Interviewer: The target is a VOC domain-containing protein, with this sequence: MKEQWPDELPVAQVRIARPTDKLQEVERFYCEGVGLRKLGSFEDHNGYDGIMIGLPGFPYHLEFTQHEQGSPCPAPSKDNLLVLYIQDKQRISQVVQRLAQMGFPKVEPENPYWKAKAAVTVADPDGWRLVLMPTAGIS

The starting minibinder is: GSLDDFDLAEAEEYFDDAEVSIDDDDYVVVTGDLPLEDDDVYEAFDLAQRIARDLADEFDADVILELRVFGYRLRIEMRAAN

The two are predicted to dock like this:
Amino acid sequence: MKEQWPDELPVAQVRIARPTDKLQEVERFYCEGVGLRKLGSFEDHNGYDGIMIGLPGFPYHLEFTQHEQGSPCPAPSKDNLLVLYIQDKQRISQVVQRLAQMGFPKVEPENPYWKAKAAVTVADPDGWRLVLMPTAGIS
Amino acid sequence: GSLDDFDLAEAEEYFDDAEVSIDDDDYVVVTGDLPLEDDDVYEAFDLAQRIARDLADEFDADVILELRVFGYRLRIEMRAAN
């Protein structure tokens, strides 16, 4: 009788948090530009302001915080990616056009895989990159 | 819809010094103090999100909570179901 591995880690929620010195611009980028939903915000908690940005239908959200004394977080490389799989090329085109009009034009990806798959790469206000991938994702 | 004493009573179930109004975008705005024993901003956010869901369902409307918590402010936005 063979032993089974323990059950997988029962992750109930994922929060991806980054500091920024550009909280308002980051909110504009992800909410107005990309179309993600602002779930809420807090002000003046231990010198921090913060926003929570969610994804419909997923137990997943982004958090951005800004400290009153400074909280810069430029992207450490051009391969630090958030990848959104959106099986709707027209919706991706609308997002890309809107972001470009707001001053966030598409950029060339470092890994040629993304361009070969017809994905679009943009950089957020801190240089962190978002990839809009026109497929259903990895099941 | 319009606000009435029932809407305020629902908000007062959760918050001290509650006030309820409707903003220019037809959100039901609820303000008040969120009573907590411990200062944990993420637990406050989680609790406030659950309350916002309950109130959005009760009001059948989009809801904004603008809460005072210890020494900071917390804002939650919740869309009505459908």

Designer: Every structure and mutation effect here is inferred by computation, not measured.

Interviewer: What does D39E/F45Y do to the binder?

Designer: Computed binding goes down. In a binder loop, D39 hydrogen-bonds to target H45, while the longer glutamate finds no stable partner. On helix 2, F45 rests against target L39, G40 and M52, and tyrosine loses L39. Either mutation could be responsible.

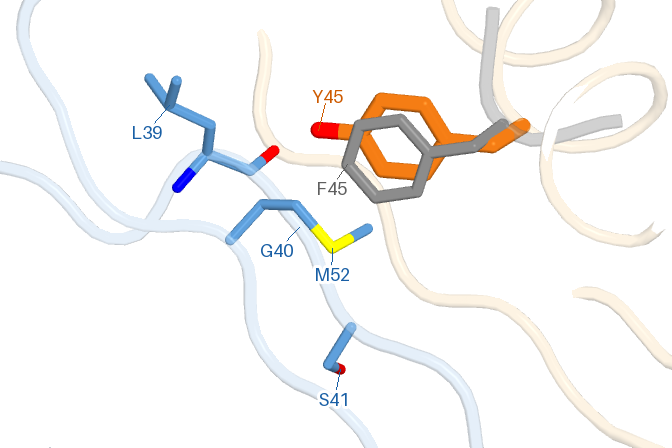
F45Y beside target L39, G40, S41 and M52, with the old side chain gray, the new one orange and the target's residues blue. Here and below, any dashes link polar atoms that lie close in one sampled model; some don't hold up in repeat predictions, and the text doesn't count them.

Interviewer: And V41N/F45I, both on helix 2?

Designer: That candidate comes out behind in the prediction. V41 touches target F42 and H45, but polar asparagine keeps only H45. Isoleucine at 45 trades target L39 and G40 for F42, and binder Y42 loses target M52. Poorer nonpolar packing is a plausible cause.

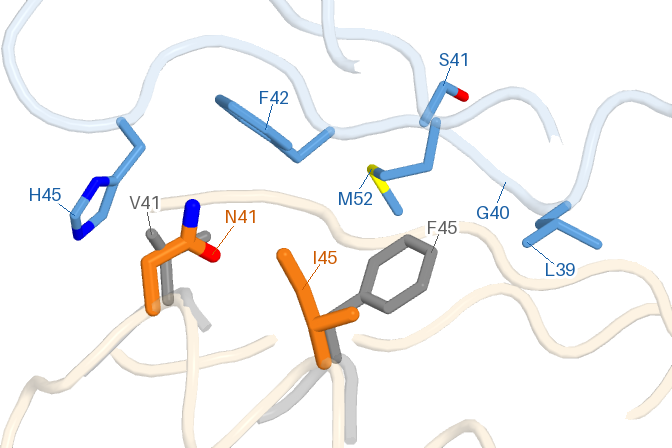
V41N/F45I with target L39, G40, S41, F42, H45 and M52.

Interviewer: How does Y42V/R73I fare?

Designer: Predicted affinity falls sharply, and no reliable bound arrangement emerges. Binder Y42 lies against target R15, M52 and E63, hydrogen-bonding to E63. R73, on binder strand 4, pairs its backbone with target E43 and forms salt bridges with E43 and D44. Valine and isoleucine cannot supply those polar side-chain interactions, though I can't apportion the loss.

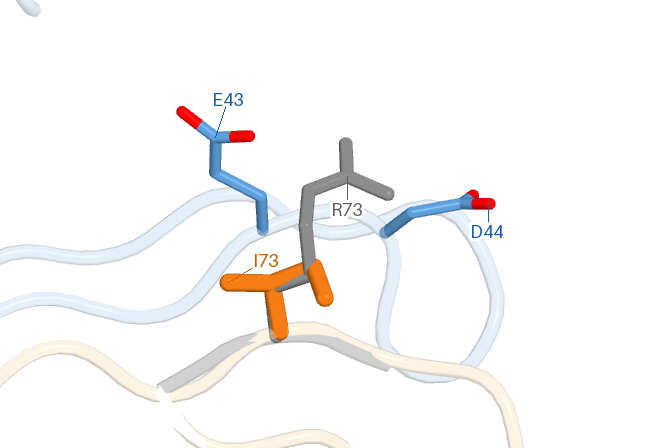
R73I with target E43 and D44.

Interviewer: What about Y42M/E77L?

Designer: It is predicted to bind more weakly. Methionine reaches the same target residues as tyrosine but cannot keep the hydrogen bond to E63. On strand 4, leucine preserves E77's backbone bond to target L39. That points toward the missing hydroxyl, without isolating it.

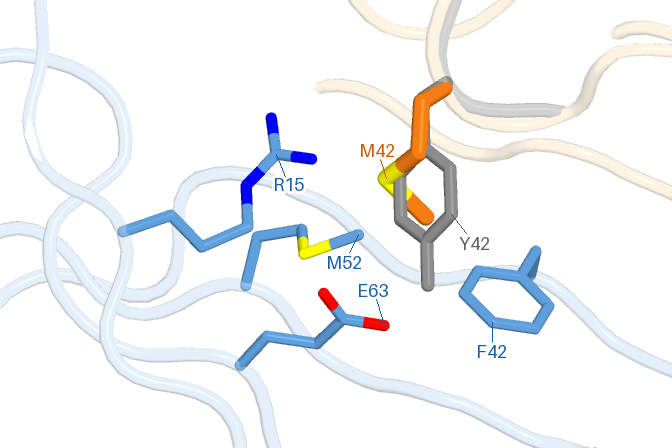
Y42M with target R15, F42, M52 and E63.

Interviewer: What happens with F45V alone?

Designer: The mutation is predicted to be deleterious. Valine retains only target M52, and binder E77 loses its backbone bond to target L39. The large ring may help seat the neighboring strand as well as the helix.

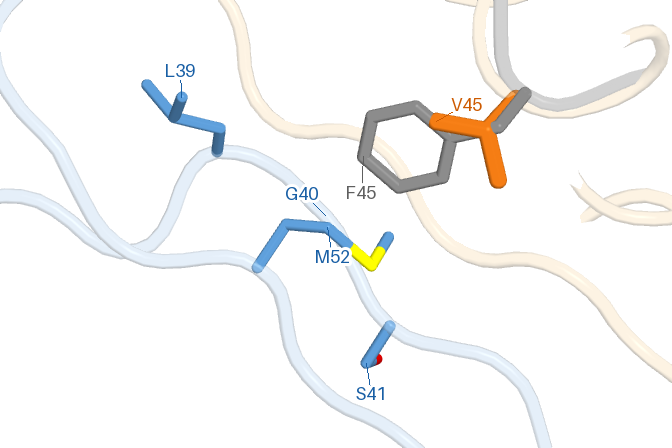
F45V with target L39, G40, S41 and M52.

Interviewer: And R73Y/I76Y, on strand 4?

Designer: Computed binding drops. Y73 keeps the backbone bond to target E43 but gives up both salt bridges. Y76 leans on target L39, which isoleucine only grazed, while binder F45 shifts from L39 to target F42. Losing a positive charge beside an acidic pair is a likely contributor.

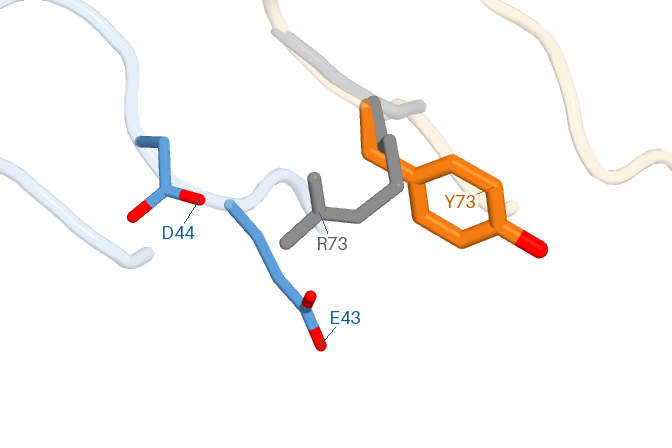
R73Y with target E43 and D44.

Interviewer: Where does R53Y/R79Y land?

Designer: It comes out ahead in the prediction and becomes the running best. In the loop after strand 4, R79 puts a positive charge against target R37. Tyrosine keeps the contact without the repulsion, which may explain the gain. Position 53, on helix 2, has no lasting target contact either way, but I can't exclude a contribution.

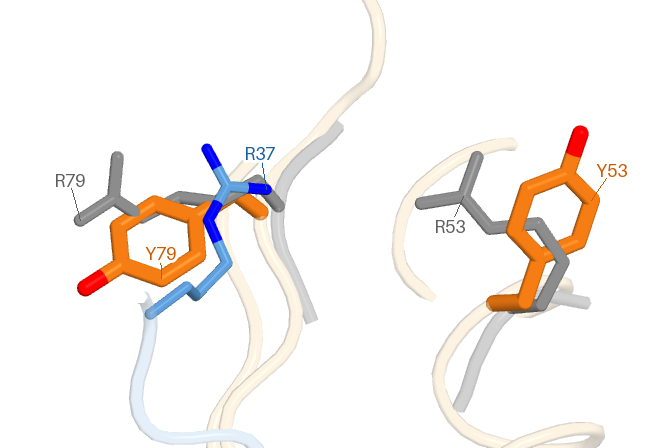
R53Y/R79Y with target R37.

Interviewer: What does V41L do on that background?

Designer: Predicted affinity rises, so L41 joins Y53 and Y79 in the running best. Its partners are still target F42 and H45. The contacts alone don't explain the gain, though a longer nonpolar side chain may fit those rings more snugly.

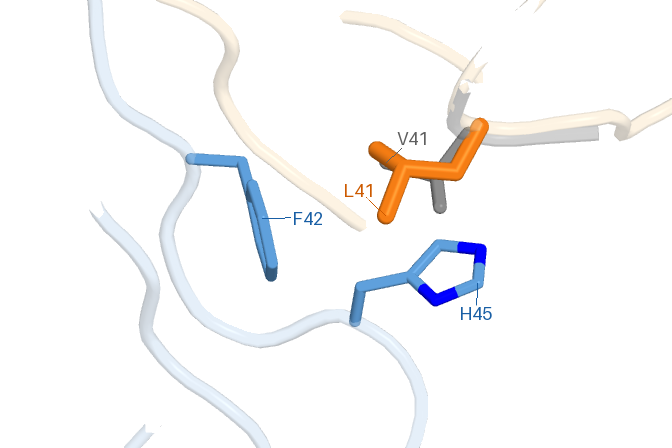
V41L with target F42 and H45.

Interviewer: How about Y42R?

Designer: It is predicted to bind far more weakly. The tyrosine's packing and its hydrogen bond to target E63 disappear. Arginine might in principle pair with that glutamate, but here it sits near target R15, where it is probably repelled.

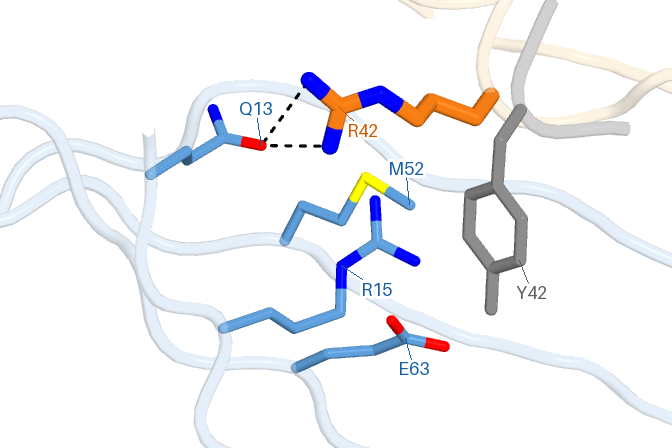
Y42R with target Q13, R15, M52 and E63.

Interviewer: And F45L?

Designer: Computed binding goes down steeply. Leucine keeps target M52 but exchanges L39 and G40 for F42, and binder E77 loses touch with target K38. Being hydrophobic is apparently insufficient: phenylalanine's flat ring may suit the surface over G40, which has no side chain.

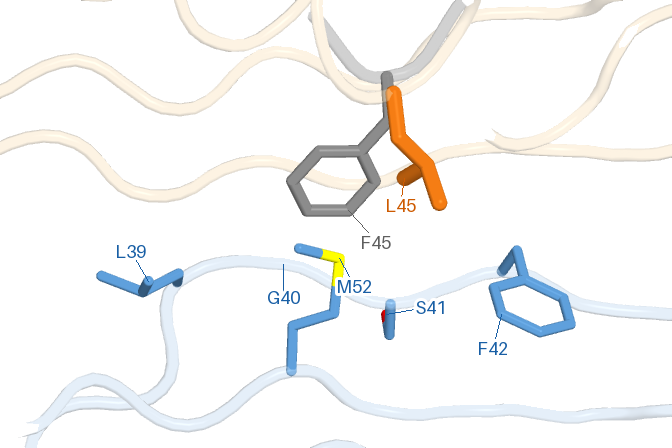
F45L with target L39, G40, S41, F42 and M52.

Interviewer: What is the result for Y72N?

Designer: It comes out far behind in the prediction, with no trustworthy placement on the target. In the running best, Y72 on strand 4 rests against target H45. A small, polar asparagine presumably cannot replace that broad ring.

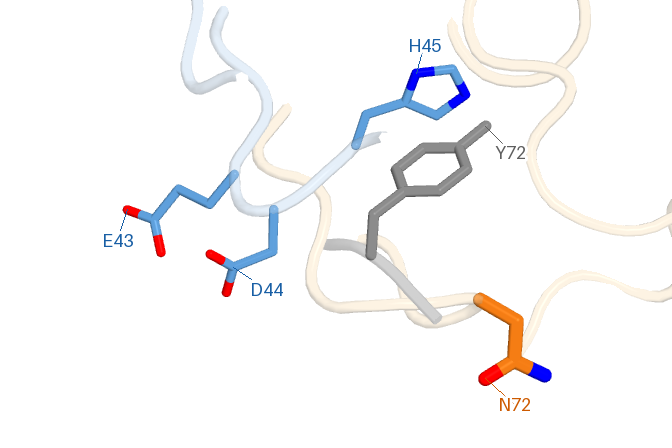
Y72N laid onto the earlier design's pose, with target E43, D44 and H45.

Interviewer: What about E77T/Y79D?

Designer: Predicted affinity falls. Binder E77 touches target K38 and bonds to the backbone of L39, whereas threonine only skims that stretch. D79 replaces tyrosine's packing against target R37 with a salt bridge. That attraction evidently doesn't offset what the pair gives up.

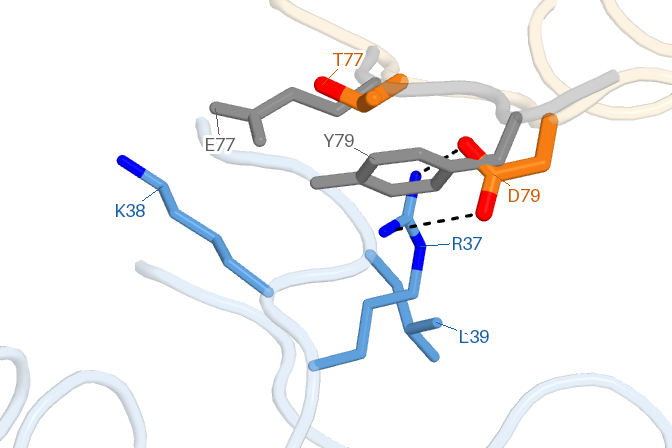
E77T/Y79D with target R37, K38 and L39.

Interviewer: How does Y72L compare with the running best?

Designer: It is predicted to be strongly deleterious. Leucine holds no consistent target contact, and farther along the strand, binder E77 loses both target K38 and L39. Together with the asparagine result, this suggests that the ring against target H45 anchors the strand.

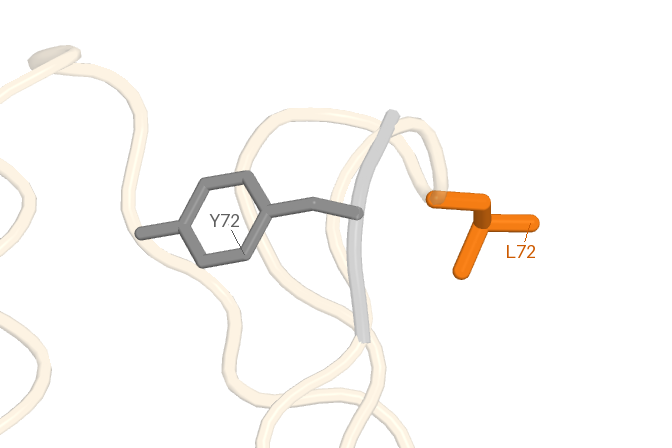
Y72L, with the old binder laid onto the new pose and no target residue close enough to be drawn.

Interviewer: And E77Y?

Designer: It is predicted to be neutral, so the running best keeps E77. Tyrosine retains the backbone bond to target L39 and spreads over K38, L39 and G40. Binder Y79 gains a hydrogen bond to target K38's backbone, and binder R75 no longer sits near that lysine's positive charge. These apparent gains bring no computed advantage, and the contacts don't show why.

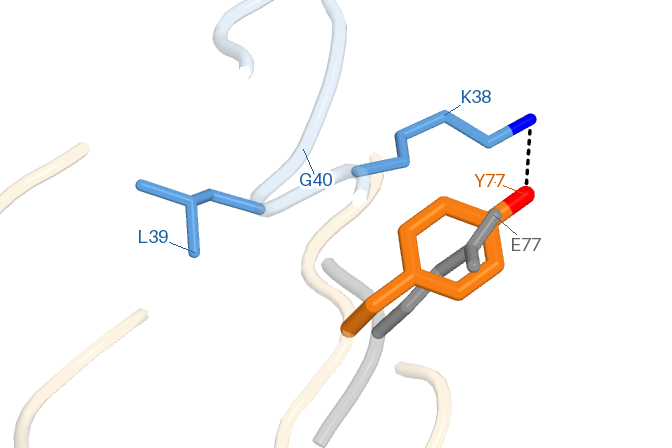
E77Y with target K38, L39 and G40.

Interviewer: What does I76L do?

Designer: The candidate is predicted to bind more weakly. Both side chains merely brush target L39 and G40. Binder L74 now meets target F42, but binder E77 loses target K38 and its backbone bond to L39. The effect may be indirect, with isoleucine's branching close to the backbone helping to hold the strand's shape.

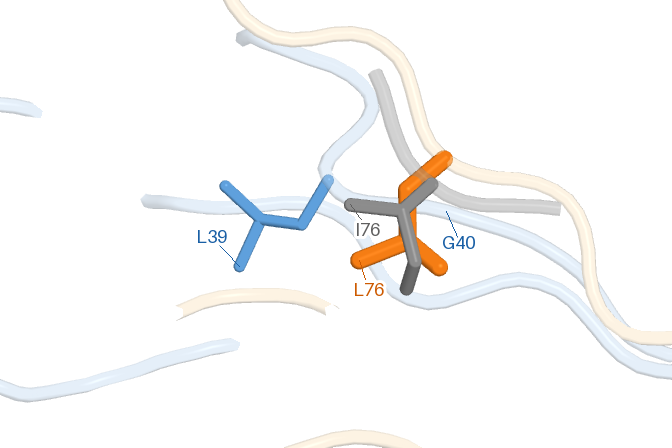
I76L with target L39 and G40.

Interviewer: And R75Q/E77D?

Designer: Computed binding goes up, and both mutations enter the running best. On strand 4, glutamine keeps the backbone bond to target S41 while removing a positive charge near target K38. D77 preserves the K38 contact and the L39 backbone bond, and binder Y79 gains a hydrogen bond to K38's backbone. Relieved repulsion could help, but E77Y shows similar changes without a predicted benefit, so the cause is uncertain.

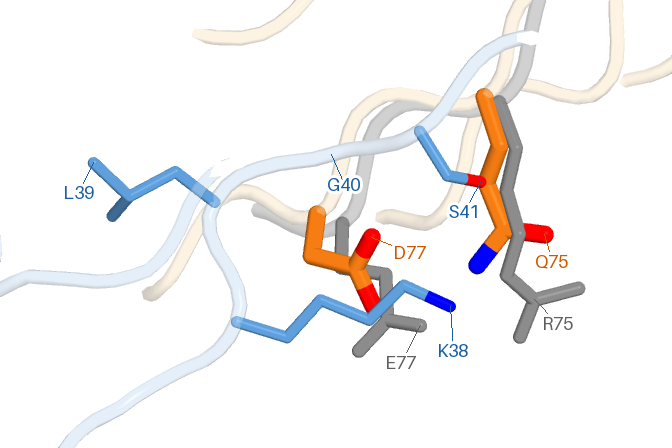
R75Q/E77D with target K38, L39, G40 and S41.

Interviewer: Which design is best overall?

Designer: The one carrying V41L/R53Y/R75Q/E77D/R79Y. It comes out far ahead of the start in the prediction, with a confidently modelled interface. Its sequence is: GSLDDFDLAEAEEYFDDAEVSIDDDDYVVVTGDLPLEDDDLYEAFDLAQRIAYDLADEFDADVILELRVFGYRLQIDMYAAN

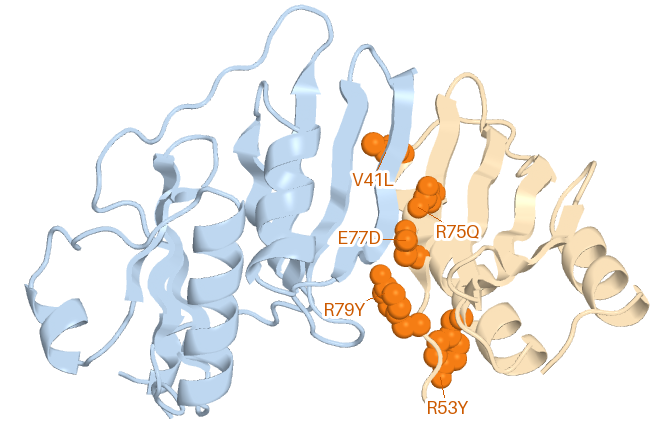
The whole final complex, with the target pale blue, the binder pale orange and side chains that differ from the start as orange spheres.

Interviewer: So what does this target want from a binder?

Designer: The predictions favor a strand that pairs with the target's backbone, through binder positions 73, 75 and 77 to target E43, S41 and L39. Its side chains do best matching the local charge: arginine at 73 for target E43 and D44, and neutral glutamine at 75 with aspartate at 77 near target K38, although 77 also tolerates tyrosine. Tyrosines at 72 and 79 flank the pairing, against target H45 and R37, and isoleucine is preferred at 76.

On helix 2, they favor leucine at 41 against target F42 and H45, tyrosine at 42 to bond with target E63, and phenylalanine at 45 over target G40 and M52. Just before the helix, D39 retains its hydrogen bond to target H45.

The predictions argue against replacing the rings at binder positions 42, 45 and 72 with nonaromatic side chains, and against positive charge facing target R15, R37 or possibly K38. They also disfavor mutations that loosen the strand pairing, even where a new contact appears.